A phenylalanine in a loop between two short helical stretches is the landmark of this site on VPS25, an ESCRT-II complex subunit from a fungus of the order Mycosphaerellales. Around it lie prolines, other aromatic rings and a polar rim. The binder is a nanobody, numbered sequentially along its chain rather than by an antibody scheme. Every structure and outcome here is a model's prediction, and none is a lab measurement.

The target: MTTAPPEPTLQPPTPTTPHFSPSTPPPTTSTSTSSSTTFPLPPWTSFPPFYTLQPNLQTRARQYELWSTLLQTYARHHTLFRLSLSSPPPNLFSNDRLNRALKPSDVRALLDHLSKAENGGVVEWIPPSAPSSSSSGGRAEQSQAVYIWWRSPGEWADALYGWVEETGQKGAVLTLYELREGEAVRGKEWRAMEEGMLRRVLGVLVKRGKAQVFGLESGEGVKFF

The starting nanobody: EVQLVESGGGLVQAGDSLRLSCTASGRSISDYAVAWFRQAPGKEREFVSVIIRILGYTDYADSVRGRFSISADSAKNTVYLQMNSLKPEDTAVYYCAVASGMSDSPELLPSDADHWGQGTQVTVSS

Predicted complex (target, then binder):
């Protein structure tokens, strides 16, 4: 399907469904930024060897660098923060023109590689649900999704705090929901960022002495300084 | 527009080595698959070797694997084919070709090529 531009669409930017309904999960996709702007595929995606993890270690390291670049630019283009292995975006890990795709095991190897700090921490595995009891004999499930950090937590913290300064929001209390999906953040790149990611970004600002997170009856609040 | 100029061909004896060069102008070879093909008299043009510089990927036809080596010098915008342990059956016109993409094939196909050089003759006498 067509890619989303940074420009606003005719679709509403916020979900219209009841947010607190436990039987209706909120929409959490890049489709809210859907647009007619197509994602320009880099030239290296036109070569079949790109879609098979190469056995030569130097070639594989370069291949991983190219995949890291592709993933980050793709995610930024679509404002995509979460990647599911069970339903990956079309034409990200596959190329229909070449009839090629990374094998599922190669996708996992790539994401494992990119999740390591020495490789930039470009993705972060989302922990799977824990078993109901630690004394249960259940098998631990592998994670099936990653966060995509197409900017580092520090860079996101800079962007968020810059917005706070530009809009005069110091001293005001904002809920996490308002920061993610509120009217004041319409058009911001962090809009609809996953809550776990936002908490990490706010943690950076807390360590810098520029924010405080605290409990409210309606959920968590944030005050910026 | 890409232009390709091959050089380095000649007459050698079996067992000798020879190095072919393919210099591109107009665009960086880093954006392309760059391949060598050869055509012996009365035969179809056949794949010899390919380099995809951006991927750090190389491959060879089975008939030359272990004897030929492909490399690139991006600063000179040039691809080299080092041919060692030459045999009379390596006698052919060698062509350089570039492709901006490949079909779903383990080798670059002649139909994939966007541009061809004029060719350079290699003759290996016994």
């Amino acid at each position: 399907m067509t890619t989303a531009p940074p420009e606003p669409t005719l679709q509403p930017p916020t979900p219209t469904t009841p947010h607190f309904s436990p039987s209706t999960p909120p929409p959490t996709t890049s489709t809210s930024t859907s647009s007619s702007t197509t994602f320009p595929l880099p030239p290296w995606t036109s070569f079949p060897p790109f879609y098979t993890l190469q056995p030569n270690l130097q070639t594989r390291a370069r291949q991983y660098e190219l995949w890291s670049t592709l993933l980050q630019t793709y995610a930024r283009h679509h404002t995509l923060f979460r990647l599911s292995l069970s339903s990956p975006p079309p034409n990200l890990f596959s190329n229909d023109r070449l009839n090629r795709a990374l094998k599922p095991s190669d996708v996992r190897a790539l994401l494992d590689h990119l999740s390591k700090a020495e490789n930039g921490g470009v993705v972060e595995w989302i922990p799977p649900s824990a078993p109901s009891s630690s004394s249960s004999g259940g098998r631990a499930e592998q994670s099936q999704a990653v966060y995509i950090w197409w900017r580092s937590p520090g860079e996101w913290a800079d962007a968020l705090y810059g917005w706070v300064e530009e809009t005069g929001q110091k001293g005001a209390v904002l809920t996490l929901y308002e920061l993610r999906e509120g009217e004041a953040v319409r058009g911001k790149e962090w809009r609809a960022m996953e809550e776990g990611m936002l908490r990490r970004v706010l943690g950076v600002l807390v360590k810098r002495g520029k924010a405080q997170v605290f409990g409210l009856e309606s959920g968590e609040g944030v005050k910026f300084f | 527009e890409v232009q390709l100029v091959e050089s380095g061909g000649g007459l050698v004896q079996a067992g000798d080595s020879l190095r072919l060069s393919c210099t591109a102008s107009g665009r960086s070879i880093s954006d392309y698959a760059v391949a060598w093909f050869r055509q012996a008299p009365g035969k179809e043009r056949e794949f010899v070797s390919v380099i995809i510089r951006i991927l750090g990927y190389t491959d060879y036809a089975d008939s030359v694997r272990g004897r030929f080596s492909i490399s690139a010098d991006s600063a000179k915008n040039t691809v080299y084919l080092q041919m060692n342990s030459l045999k009379p059956e390596d006698t052919a016109v060698y062509y350089c070709a570039v492709a901006s993409g490949m079909s779903d094939s383990p080798e670059l196909l002649p139909s994939d090529a966007d541009h061809w050089g004029q060719g350079t003759q290699v003759t290996v006498s016994s």

That phenylalanine is the target's F47, and all three binder loops meet it, through A33 in CDR1, I52 in CDR2 and M102 in CDR3. The rest of CDR2 spreads over the target's W44, P49, F50, Q54, T59 and L66. In CDR3, M102 makes a backbone-to-backbone hydrogen bond with the target's S46, and D104 forms a salt bridge with its R100. Each mutant is compared with the parent sequence, meaning the best design up to that point.

Given Y57N and S100G, the model expects greatly diminished binding. In the parent sequence, Y57 rests against the target's P49 and Q54, while the binder's S100 only grazes S46 and F47. Asparagine gives up a broad ring, and glycine may make CDR3 floppier. Either could hurt, but the model cannot place this mutant reliably, so there are no new contacts to inspect.

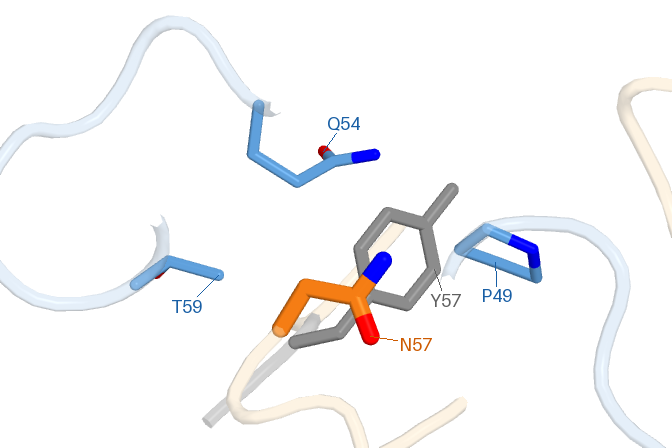
Y57N beside the target's P49, Q54 and T59, with the old side chain in gray, the new one in orange and target residues in blue. In every panel, a dashed line is a polar contact in that particular model; the text goes by what most predictions agree on, which may be fewer bonds.

With Y32L and L55Q included, the binder is predicted to fall far short of the parent sequence. Y32 makes only glancing contact with the target's F47, whereas L55 leans on its F50. A polar amide seems a poor replacement for leucine against an aromatic ring. That is only an inference, since two substitutions arrive together and the mutant has no dependable pose.

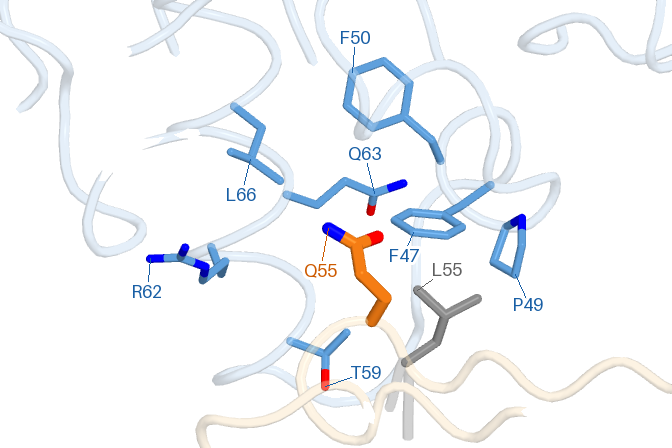
L55Q among the target's F47, P49, F50, R62 and L66.

Judged against the parent sequence, the I54V mutant's modelled hold is neither firmer nor looser. Valine is one carbon shorter than isoleucine but still reaches the target's W44 and L66. The pose shifts, and a backbone hydrogen bond to the target's R62 appears. Either branched hydrophobic residue seems to serve, and I54 stays.

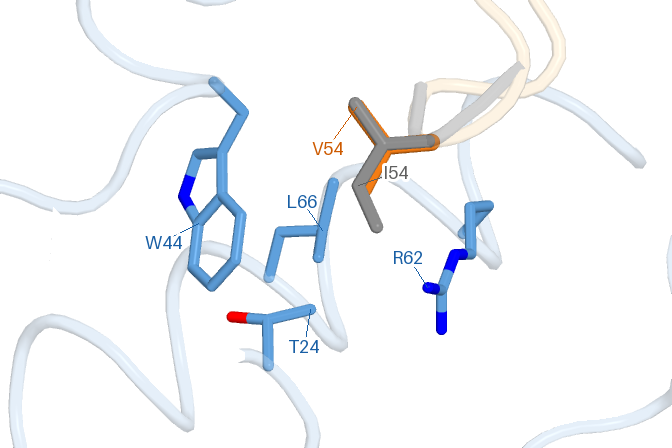
I54V near the target's W44, R62 and L66.

Swapped into the parent sequence, L55Y and S103I severely impair predicted binding. Tyrosine puts a rigid ring and a hydroxyl where leucine meets the target's F50, and isoleucine adds bulk where S103 just brushes its P48. Crowding is plausible at either spot, but the model finds no convincing placement to show it.

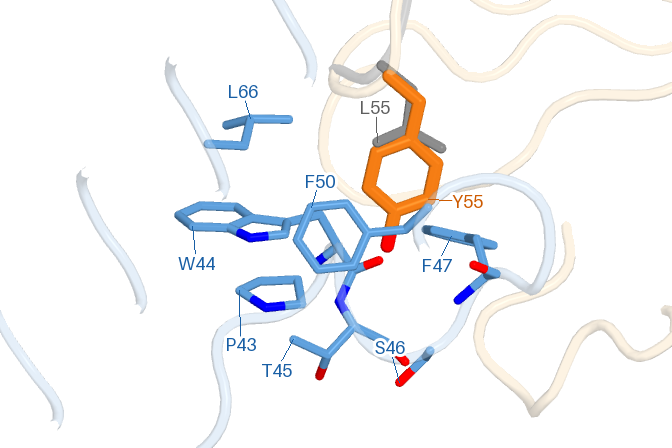
L55Y with the target's W44, F47, F50 and L66.

The binder bearing Y32R and L55M is predicted to stick better than the parent sequence. R32 skims the target's F47 just as tyrosine does. The visible change is at position 55, where methionine keeps leucine's contact with F50 and also reaches the target's P49, Q54, Q63 and L66. Methionine is unbranched, flexible and largely nonpolar, so it may follow this uneven surface in a way that leucine, glutamine and tyrosine cannot. The contacts point to M55, although neither substitution is tested alone. Both are carried forward in the new parent sequence.

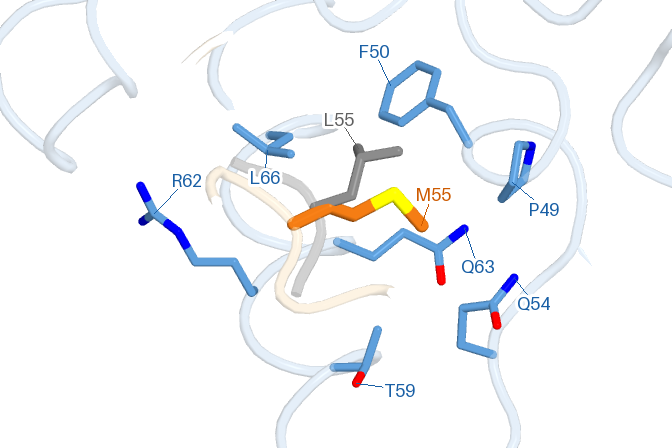
L55M amid the target's P49, F50, Q54, Q63 and L66.

Here is the call for I54W with D104W: predicted binding is sharply down. In the parent sequence, I54 touches the target's W44 and L66 and now has a backbone hydrogen bond to R62, while D104 lies against L98 and pairs with R100. The mutant docks differently and loses all of these. W54 lands on the target's F47, P49 and F50, and W104 only skirts its Q54, N56 and T59. Tryptophan may be too large for the original arrangement at one or both positions.

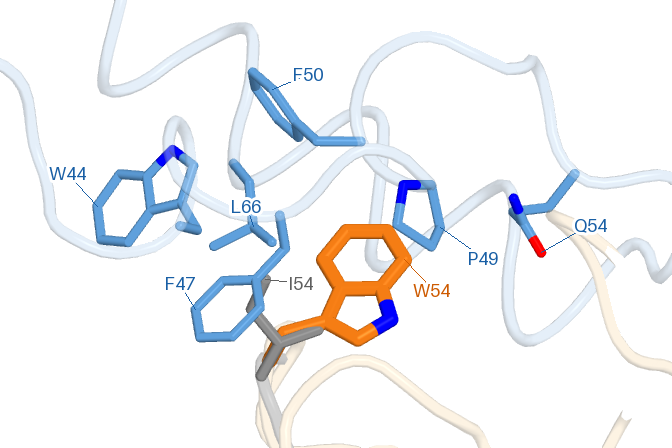
I54W with the target's W44, F47, P49, F50 and L66.

Given S100T, the model expects essentially unaltered binding. The pose moves, but threonine has the same faint contact as serine with the target's P43, S46 and F47. Its extra methyl group apparently finds nothing useful to cover, and serine is retained.

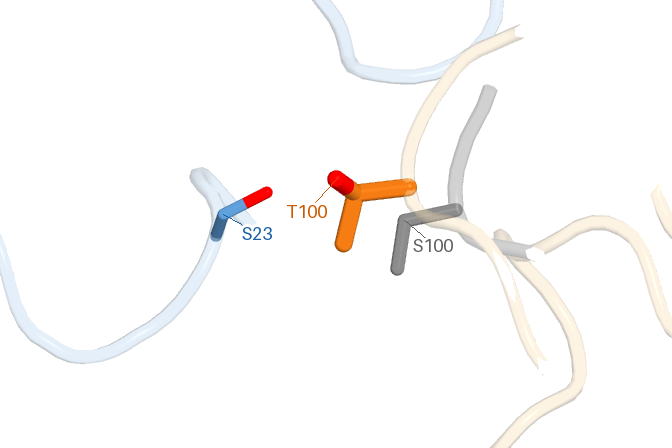
S100T with the target's S23 nearby.

With D31W in place, the binder should track the parent sequence closely, according to the model. Aspartate and tryptophan both sit against the target's P43. Trading a small acid for a large aromatic ring brings no new partner, which suggests that this CDR1 position has room to spare and little to gain. D31 remains.

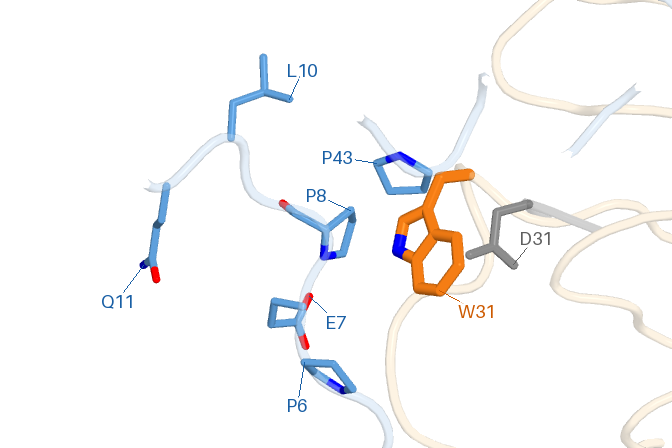
D31W near the target's P43, P8 and L10.

Set against the parent sequence, the S30F mutant's computed grip is about the same. Serine has no consistent partner on the target, while phenylalanine reaches L10 in its proline-rich N-terminal stretch. That stretch may well be mobile, which would make it a poor anchor. The substitution is not kept.

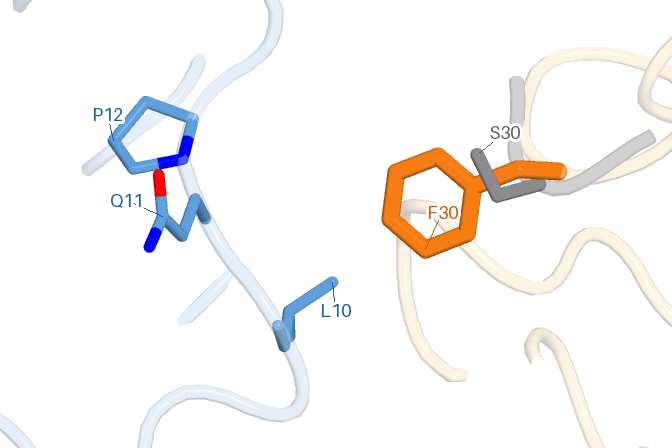
S30F beside the target's L10, Q11 and P12.

Introduced into the parent sequence, G56L boosts predicted binding. Glycine offers only a backbone hydrogen bond to the target's T59. Leucine preserves that bond and lays a side chain against the target's R62, whose long stem can make a good partner for a hydrophobic group despite its charged tip.

The neighbors adjust too. M55 gains the target's W44 and F47 while letting go of Q63, Y57 gains T59, and I52 loses P49. The benefit probably combines the new side chain's own contact with a better seating of CDR2. Because this substitution is made alone, it gets the credit, and L56 joins R32 and M55 in the parent sequence.

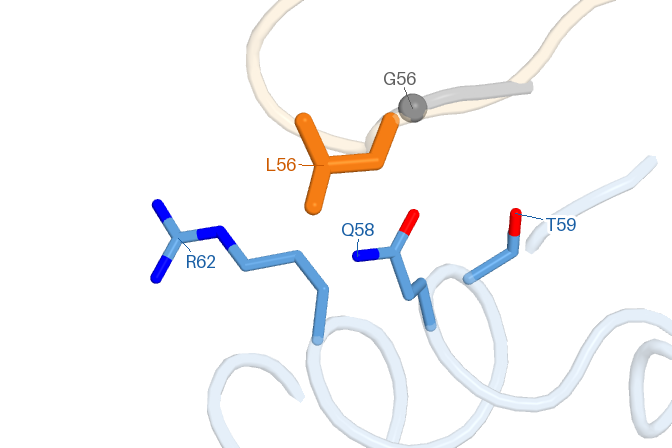
G56L next to the target's Q58, T59 and R62.

The binder bearing R32I and S105Y is modelled to stick about as well as the parent sequence. Isoleucine, like arginine, hardly meets the target's F47. S105 has only a slight contact with the target's R100, whereas tyrosine settles on its P48 and P49. As the pose shifts, I52 regains P49, but M55 loses W44 and L66, and M102 loses its backbone bond to S46. The gains and losses may cancel, and neither substitution is adopted.

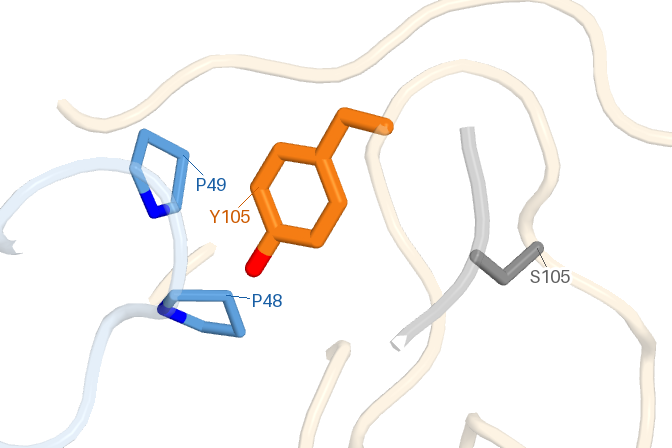
S105Y beside the target's P48 and P49.

For Y57R, the call is that predicted binding goes down. Tyrosine lies against the target's P49, Q54 and T59. Arginine keeps P49 and T59 and makes a hydrogen bond to Q54, so locally it looks respectable. Elsewhere, I52 picks up P49 and I54 picks up L66, but M55 slips off W44, F47 and L66 toward the target's Q54. A flat ring is a natural partner for proline, and it may also steady the loop in a way that a flexible, charged chain does not. Y57 stays.

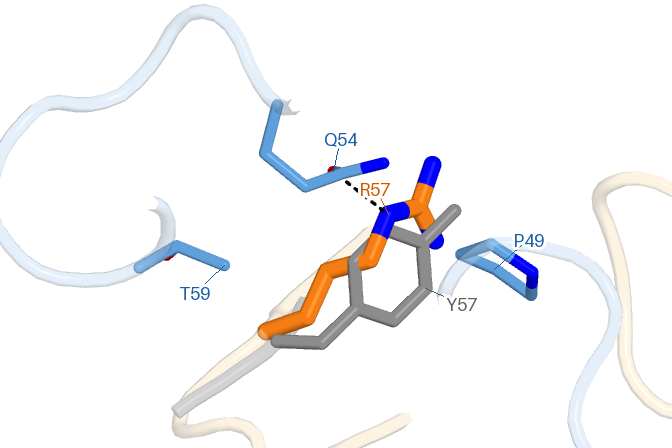
Y57R with the target's P49, Q54 and T59.

Given A99Q, the model expects diminished binding. Both alanine and glutamine make only marginal contact with the target's F47, yet the pose shifts, M55 loses W44 and F47, and M102 loses its backbone bond to S46. The larger side chain may disturb the base of CDR3. The contacts do not fully explain the drop, since similar losses accompany R32I and S105Y without a net cost. Alanine is kept.

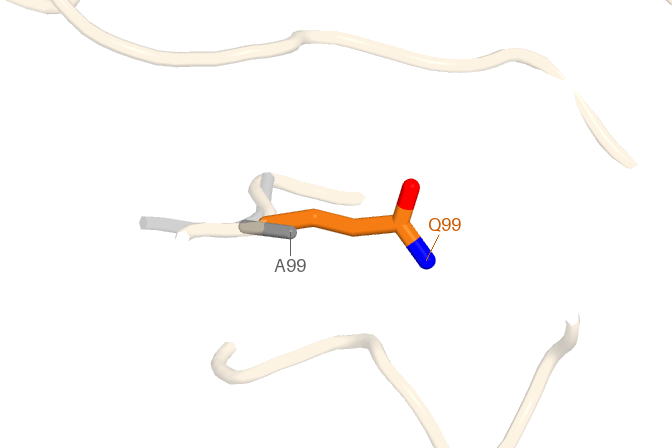
A99Q, with no target residue close enough to be drawn.

As long as D31T and Y57D are included, the binder is predicted to trail the parent sequence by a wide margin. D31 normally touches the target's P43, and Y57 covers its P49, Q54 and T59, but the mutant yields no trustworthy pose. Position 57 is the likelier culprit, since position 31 tolerates even tryptophan and every mutant lacking the tyrosine fares worse. The pairing leaves that unproven.

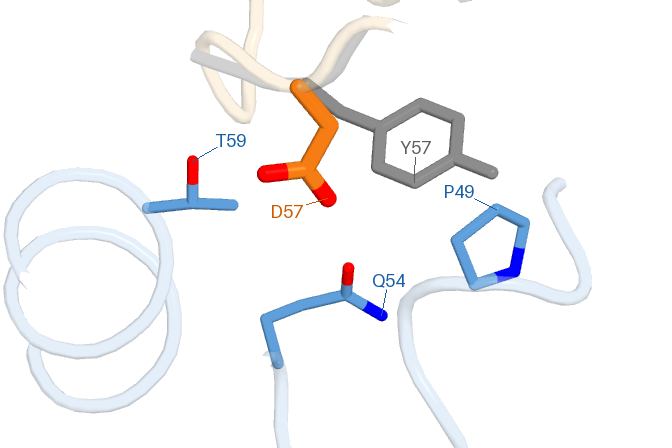
Y57D with the target's P49, Q54 and T59.

Judged against the parent sequence, the mutant with D31M and D104S has a predicted hold that is no firmer and no looser. M31 only brushes the target's P43 and F47. S104 gives up both L98 and the salt bridge to R100, keeping just a light touch on P48. Meanwhile S105 settles against P48, and M55 loses W44 and F47. The salt bridge looks dispensable, perhaps because water competes for charges at the rim. The parent sequence is unchanged.

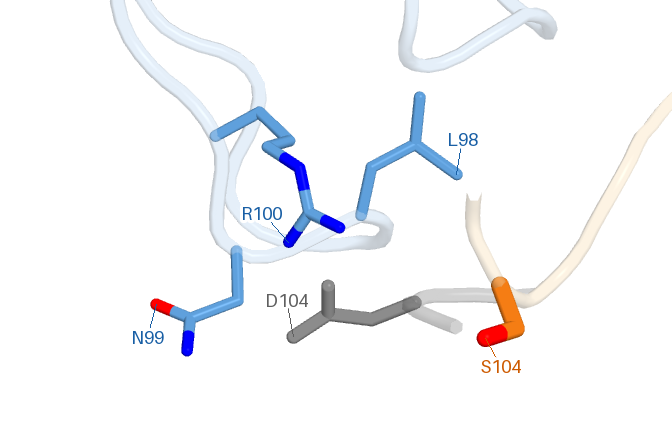
D104S with the target's L98, N99 and R100.

Swapped in alone, D104N leaves predicted binding about where it is. Asparagine has nearly the shape of aspartate without the charge. It stays against the target's L98, adds a hydrogen bond to that residue's backbone, and replaces the salt bridge to R100 with a hydrogen bond. Neutral polar contacts seem to do as well here, and D104 is retained.

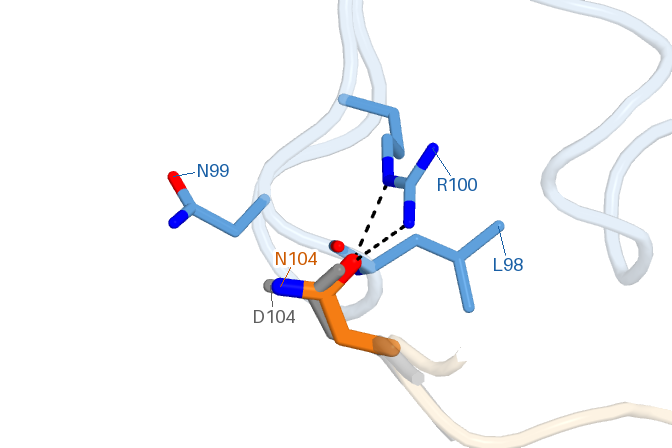
D104N beside the target's L98, N99 and R100.

The best design overall carries Y32R, L55M and G56L. It is predicted to bind far better than the starting nanobody, and the model is confident in its interface.

Its sequence: EVQLVESGGGLVQAGDSLRLSCTASGRSISDRAVAWFRQAPGKEREFVSVIIRIMLYTDYADSVRGRFSISADSAKNTVYLQMNSLKPEDTAVYYCAVASGMSDSPELLPSDADHWGQGTQVTVSS

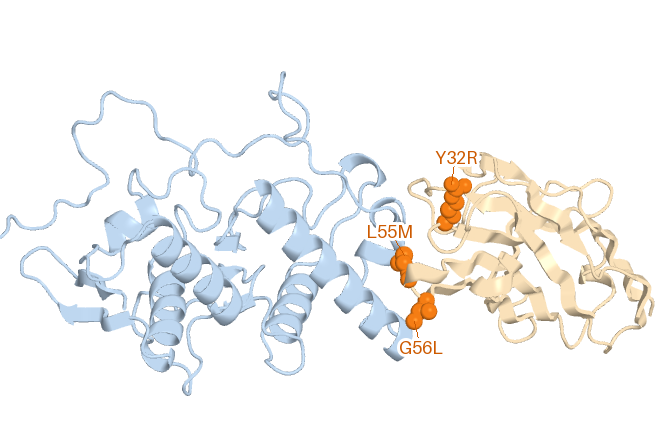
The whole final complex, with the target in pale blue, the binder in pale orange and the side chains that differ from the start as orange spheres.

The predictions favor a binder that covers the target's hydrophobic patch with CDR2. They favor a modest branched side chain at position 54 against W44, and a flexible methionine at 55 spanning W44, F47, P49, F50 and L66. At 56 they prefer leucine to glycine, resting on R62 while its backbone bonds to T59. At 57 they prefer tyrosine over P49, Q54 and T59. The binder's A33, I52 and M102 surround the target's F47, with M102 also bonding to the S46 backbone, though no mutant tests these positions.

The edges look more forgiving. Changes at binder positions 30, 31, 32, 100 and 105 can be absorbed without predicted gain, and 104 does not need its charge. The predictions argue against arginine at 57 and glutamine in place of the small A99. With less certainty, because these substitutions come in pairs, they also discourage small polar residues at 57, glutamine or tyrosine at 55, and tryptophan at 54 or 104.